Scientist: The target is a putative pre-16S rRNA nuclease from Pseudomonas fluorescens: MALRLILGFDYGTKQIGVAVGQVITGQARELCTLKAQNGVPDWNQVEALIKEWKPDAVVVGLPLNMDGTPSEMCARAEKFARRLNGRFNLPFYTHDERLTTFEAKGERLVRGGQKGSYRDNPVDAIAAALLLQGWLDENTALFES

The starting design is a 63-residue minibinder: SEELRRIINILDKASSTFFYTMTSEAYKIEDEELSDKVISFTEKIHSKMLKFIFSLYEILAAQ

What does the site look like?

Colleague: Two binder helices lie across the target's strands and neighbouring helices. From helix 1, the binder's D12 pairs with target R29, while its F19 and Y20 rest near target E30 and P122. Helix 2 runs from target K35 past W53 to I24. Every structure and binding outcome here is computed rather than measured.

Scientist: Call the best design so far the parent sequence. Is the replacement E43->D favourable or unfavourable for binding?

Colleague: Neither; it is predicted to be neutral. E43, in binder helix 2, lies against target C32 and hydrogen-bonds to the backbone of T33. The shorter aspartate keeps only the C32 contact, while binder H46 and A61 pick up target L31 and I24, perhaps compensating. The parent sequence keeps E43.

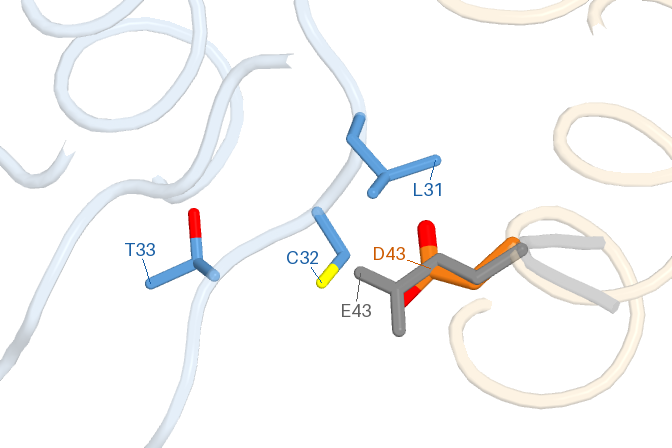
E43->D beside target L31, C32 and T33, with the old side chain gray, the new one orange and target residues blue. Each close-up shows one of several predicted models, with close polar atoms joined by dashes; the text counts only contacts that most of the models share.

Scientist: Does E58->R make a better or a worse binder?

Colleague: A worse binder, by prediction. E58, late in helix 2, forms a salt bridge with target R4 and touches target I24. Arginine loses both and puts a positive charge beside R4. That repulsion probably outweighs a new hydrogen bond from binder Y27 to target N121, and E58 stays.

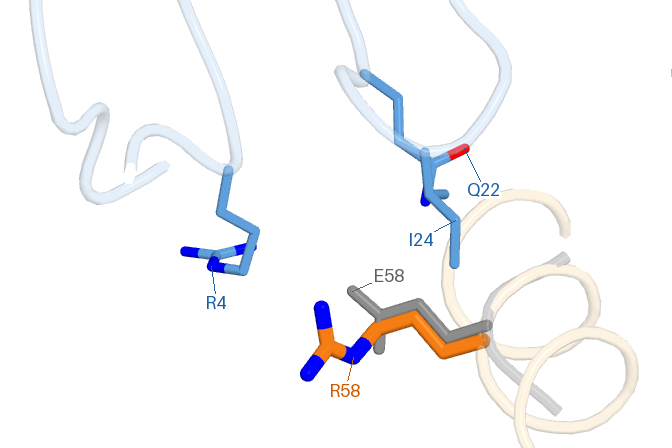
E58->R with target R4, Q22 and I24.

Scientist: How would binding shift with Y57->L?

Colleague: It is expected to weaken. Both tyrosine and leucine at this helix 2 position rest on target T25, so the local contacts don't explain the drop. Elsewhere, binder K51 loses its hydrogen bond to the backbone of target E52, which may contribute. The replacement is dropped.

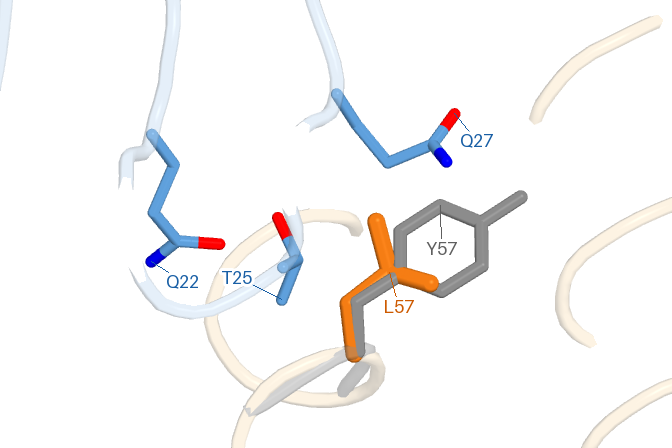
Y57->L near target Q22, T25 and Q27, with the old binder laid onto the new pose.

Scientist: True or false: the S47->R design binds less tightly than the parent sequence.

Colleague: True, it is predicted to bind less tightly. S47, midway along helix 2, hydrogen-bonds to target E52. Arginine might seem a natural partner for that glutamate, but this design cannot be placed reliably on the target. Possibly the long side chain lacks room. Serine stays.

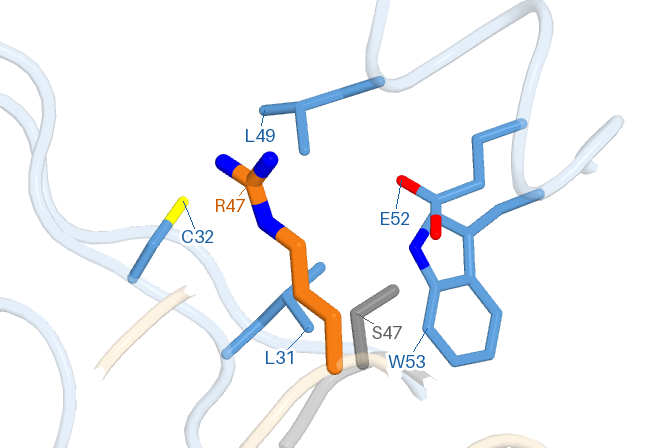
S47->R among target L31, C32, L49, E52 and W53.

Scientist: Does D12->Y impair binding?

Colleague: Yes, predicted binding is severely impaired. D12 in helix 1 makes a salt bridge with target R29. With tyrosine the pose is too uncertain to read contacts from, so I can only infer that a bulky ring fits poorly beside that arginine. The parent sequence is unchanged.

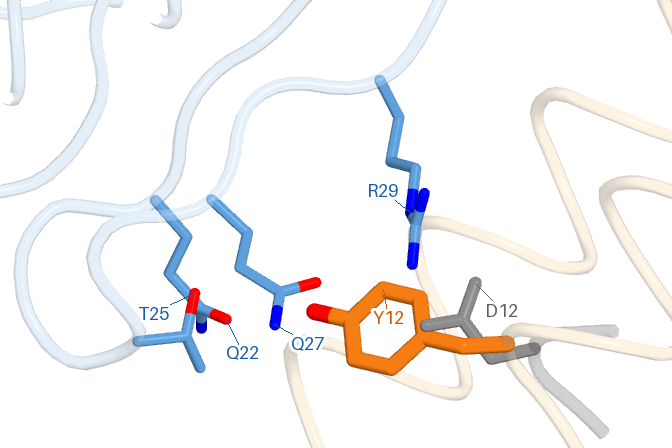
D12->Y with target Q22, T25, Q27 and R29.

Scientist: What would you expect S47->Y to do to binding strength, if anything?

Colleague: I would expect it to weaken greatly. Serine's hydrogen bond to target E52 gives way to a complex with no dependable geometry. Since arginine also does harm, this position probably needs a small side chain, and S47 is retained.

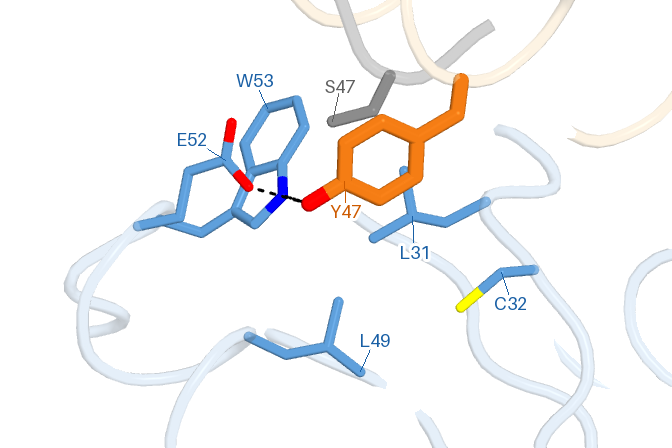
S47->Y among target L31, C32, L49, E52 and W53.

Scientist: State whether F54->T is favourable or unfavourable.

Colleague: Strongly unfavourable in the prediction. F54 in helix 2 nestles among target L5, V20, Q22, R29 and W53, with a backbone hydrogen bond to Q22. The threonine design has no trustworthy placement. A small, polar side chain presumably cannot fill that largely hydrophobic pocket, and F54 stays.

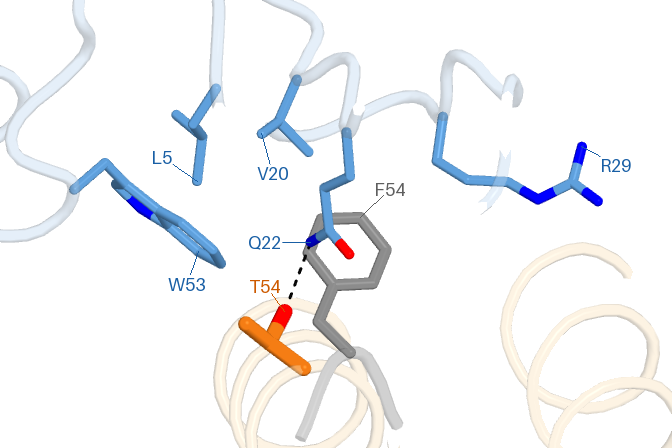
F54->T with target L5, V20, Q22, R29 and W53.

Scientist: Is the binder better or worse with K28->Y?

Colleague: Better, as modelled. K28, near the end of helix 1, only grazes target D120. Tyrosine hydrogen-bonds to the backbone of target G113 and Q114 and leans on K115, while binder A61 gains contact with target I24. A ring tipped with a hydroxyl may suit this stretch by offering both packing and hydrogen bonding. Y28 enters the parent sequence.

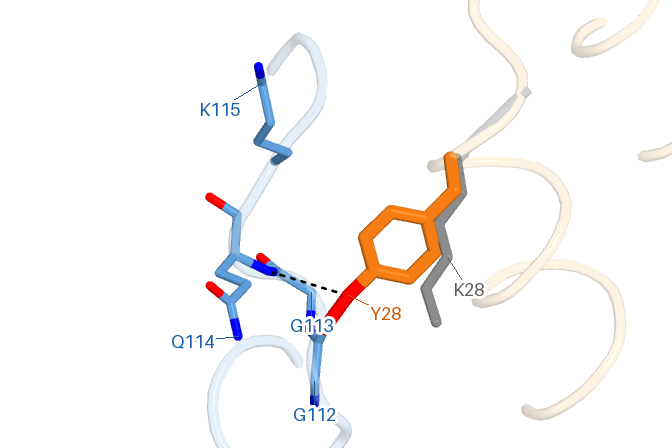
K28->Y near target G112, G113, Q114 and K115, with the old binder laid onto the new pose.

Scientist: How would binding shift if the binder took on S24->V?

Colleague: It is not expected to shift. In the parent sequence, S24 of helix 1 just brushes target R108. Valine settles against target Y118 instead, but that small hydrophobic contact apparently adds little. S24 remains.

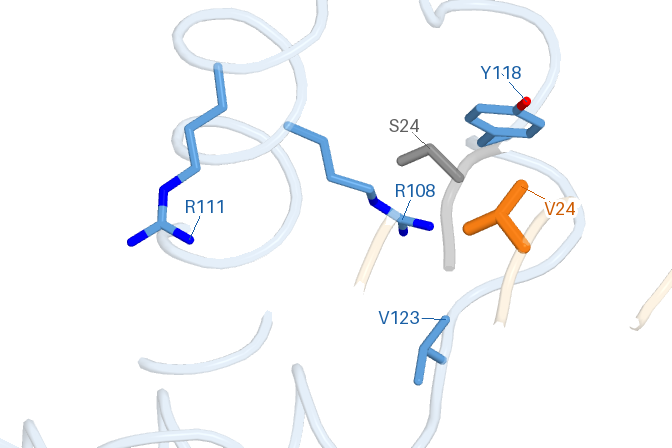
S24->V with target R108, R111, Y118 and V123.

Scientist: True or false: Y27->F loosens binding relative to the parent sequence.

Colleague: False; computed binding is roughly equal. Y27 in helix 1 contacts target R108, K115, S117 and N121 and hydrogen-bonds to the S117 backbone. Phenylalanine, lacking the hydroxyl, loses that bond and lies against target N121 and P122, while binder Y28 gains a hydrogen bond to target Q114. The changes seem to balance, and Y27 stays.

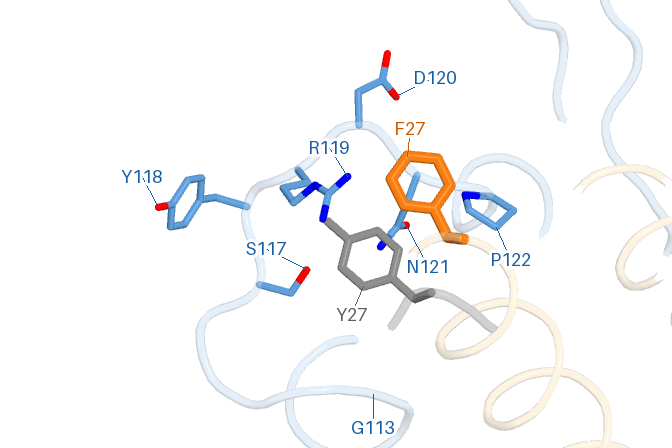
Y27->F beside target G113 and the stretch from S117 to P122.

Scientist: Does D12->N impair binding?

Colleague: No, it improves predicted binding. Aspartate's salt bridge and packing with target R29 become a hydrogen bond from asparagine, and binder S15 now hydrogen-bonds to R29 too. Binder Y28 loses its contact with target K115. Considering tyrosine's result at position 12, compact polar partners may matter more to R29 than an opposite charge. N12 is carried forward with Y28.

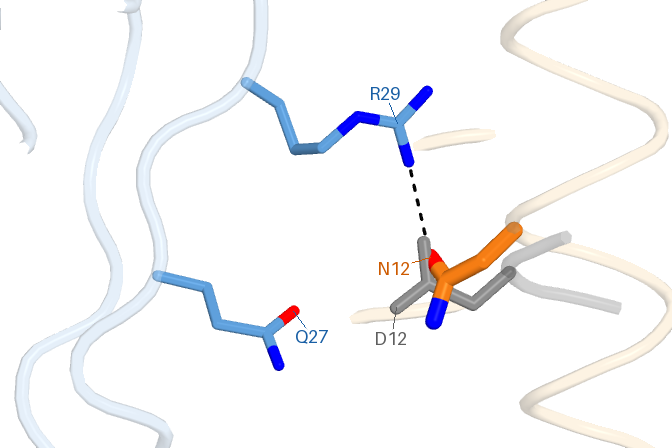
D12->N with target Q27 and R29.

Scientist: What do you expect from Y20->I?

Colleague: Probably no change in modelled binding. Y20 in helix 1 now lies against target R111 and I126. Isoleucine keeps I126 and trades R111 for P122, suggesting that either an aromatic or an aliphatic group can cover this patch. The parent sequence keeps Y20.

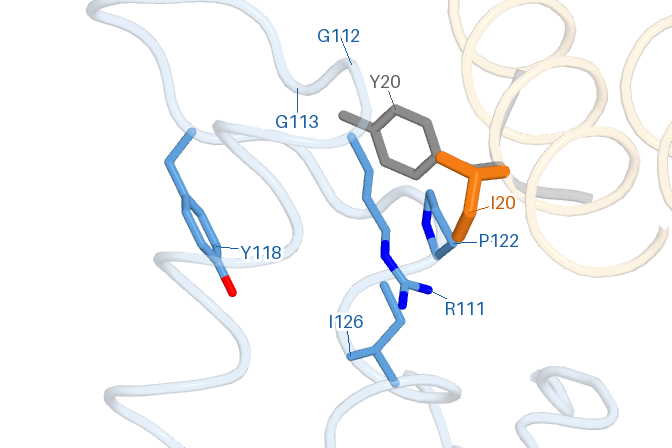
Y20->I near target R111, Y118, P122 and I126.

Scientist: Is Y57->N favourable or unfavourable?

Colleague: Favourable, according to the prediction. Asparagine preserves tyrosine's contact with target T25 and adds a hydrogen bond to target Q22. Nearby, binder E58 takes over from A61 in touching target I24. Leucine also reaches T25 yet fares worse, so the polar amide, rather than smaller size alone, is the likely advantage. N57 joins the parent sequence.

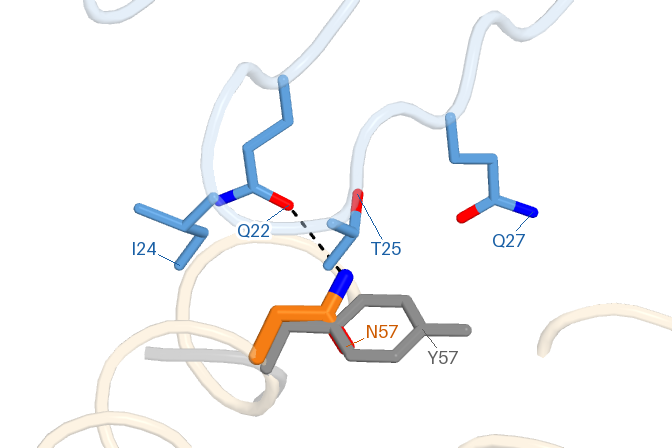
Y57->N with target Q22, I24, T25 and Q27.

Scientist: Does F54->N give a better or a worse binder?

Colleague: A far worse one, as computed. Asparagine keeps the backbone hydrogen bond and contact with target Q22 but loses L5, V20 and W53. Binder S15 also lets go of target R29. A new salt bridge from binder E32 to target R119 apparently cannot make up for the vacated pocket. F54 is retained.

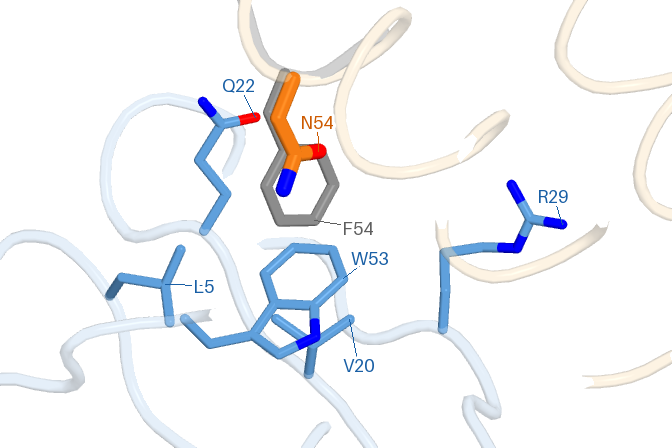
F54->N among target L5, V20, Q22, R29 and W53.

Scientist: How would binding respond to D36->I?

Colleague: It is predicted to hold steady. D36, early in helix 2, forms a salt bridge with target K35, whereas isoleucine makes no lasting contact with the target. The bridge seems to contribute little, as is common when water competes for both charges. D36 stays.

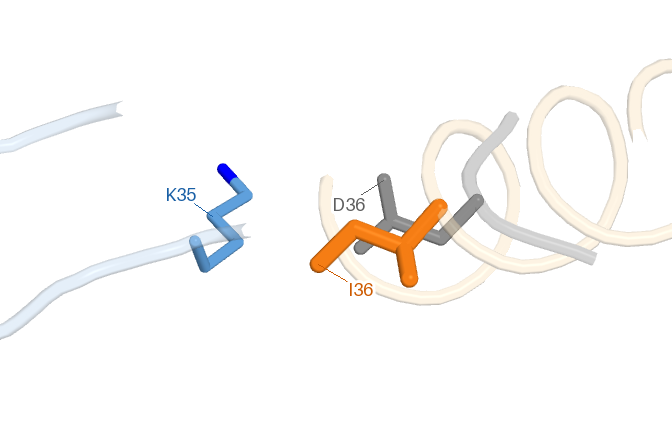
D36->I beside target K35.

Scientist: True or false: the Y28->E design binds less tightly than the parent sequence.

Colleague: False; predicted binding is about equal. In the current parent sequence, Y28 no longer holds any persistent contact with the target, and glutamate finds none either. The earlier contacts from this end of helix 1 seem to depend on the rest of the design. Y28 is kept.

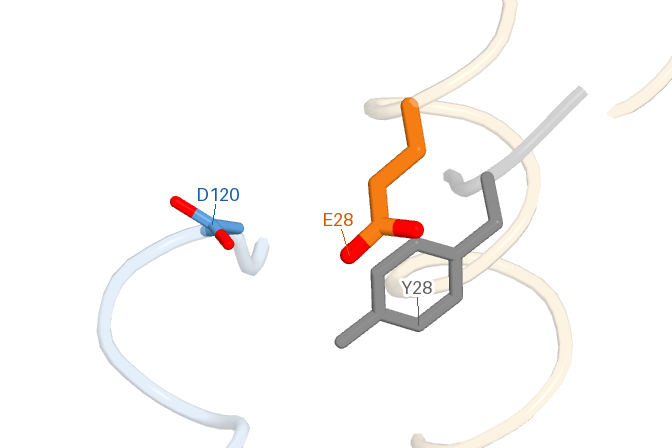
Y28->E near target D120.

Scientist: Does D36->E impair binding?

Colleague: No; modelled binding is left intact. The longer glutamate preserves the salt bridge with target K35, while binder T23 loses contact with target P122. Together with the isoleucine design, this suggests a tolerant position. The replacement is not adopted.

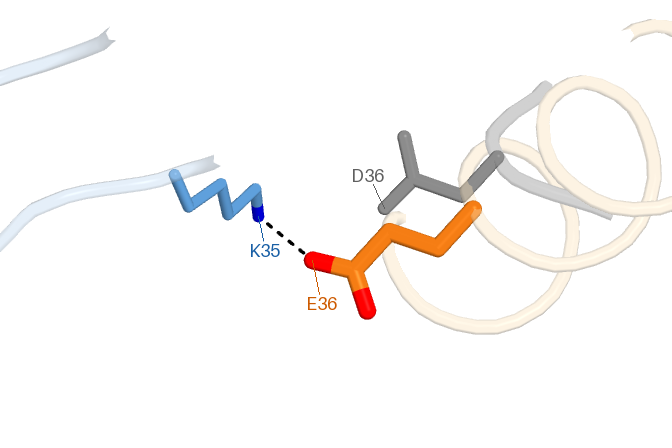
D36->E beside target K35.

Scientist: What would you expect F54->T to do in the current parent sequence?

Colleague: I expect it to weaken binding sharply. Threonine retains the contact and backbone hydrogen bond with target Q22 but no longer reaches L5, V20 or W53. Binder K51 loses its salt bridge to target E52, and binder E58 leaves target I24, although binder L50 and A61 gain target L31 and I24. As with asparagine, the missing hydrophobic bulk is the likely cause. F54 stays.

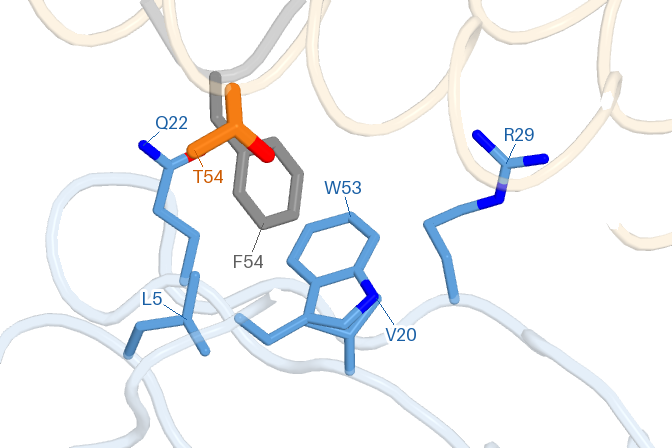
F54->T among target L5, V20, Q22, R29 and W53.

Scientist: Which design comes out best overall?

Colleague: The one carrying D12->N + K28->Y + Y57->N. It is predicted to bind far better than the start, and its interface is modelled with confidence: SEELRRIINILNKASSTFFYTMTSEAYYIEDEELSDKVISFTEKIHSKMLKFIFSLNEILAAQ

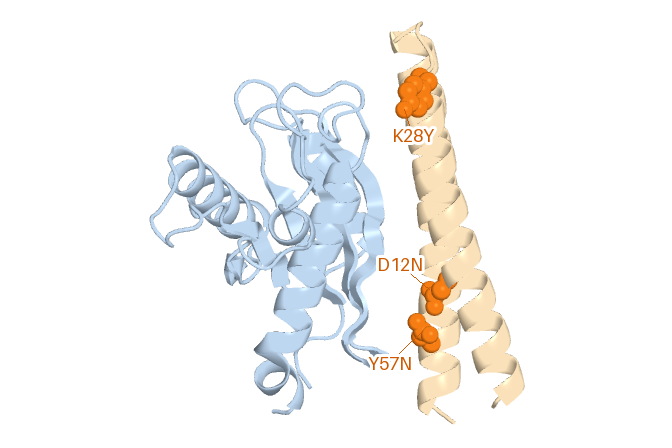
The whole final complex, with the target pale blue, the binder pale orange and the side chains that differ from the start as orange spheres.

Scientist: What does this target want from a binder?

Colleague: The predictions favour a large hydrophobic side chain, here phenylalanine, at binder position 54, against target L5, V20 and W53. Elsewhere they favour compact hydrogen-bonding residues: serine at 47 for target E52, asparagine at 57 for target Q22, and asparagine at 12, supported by S15, for target R29. Glutamate suits position 58 better than arginine does. Tyrosine improves on lysine at 28, though its contacts do not persist and glutamate later does about as well. Binder positions 20, 24, 27, 36 and 43 tolerate the replacements tried.

The predictions argue against small polar residues at 54, bulky ones at 47, tyrosine at 12, leucine at 57, and a positive charge at 58 beside target R4.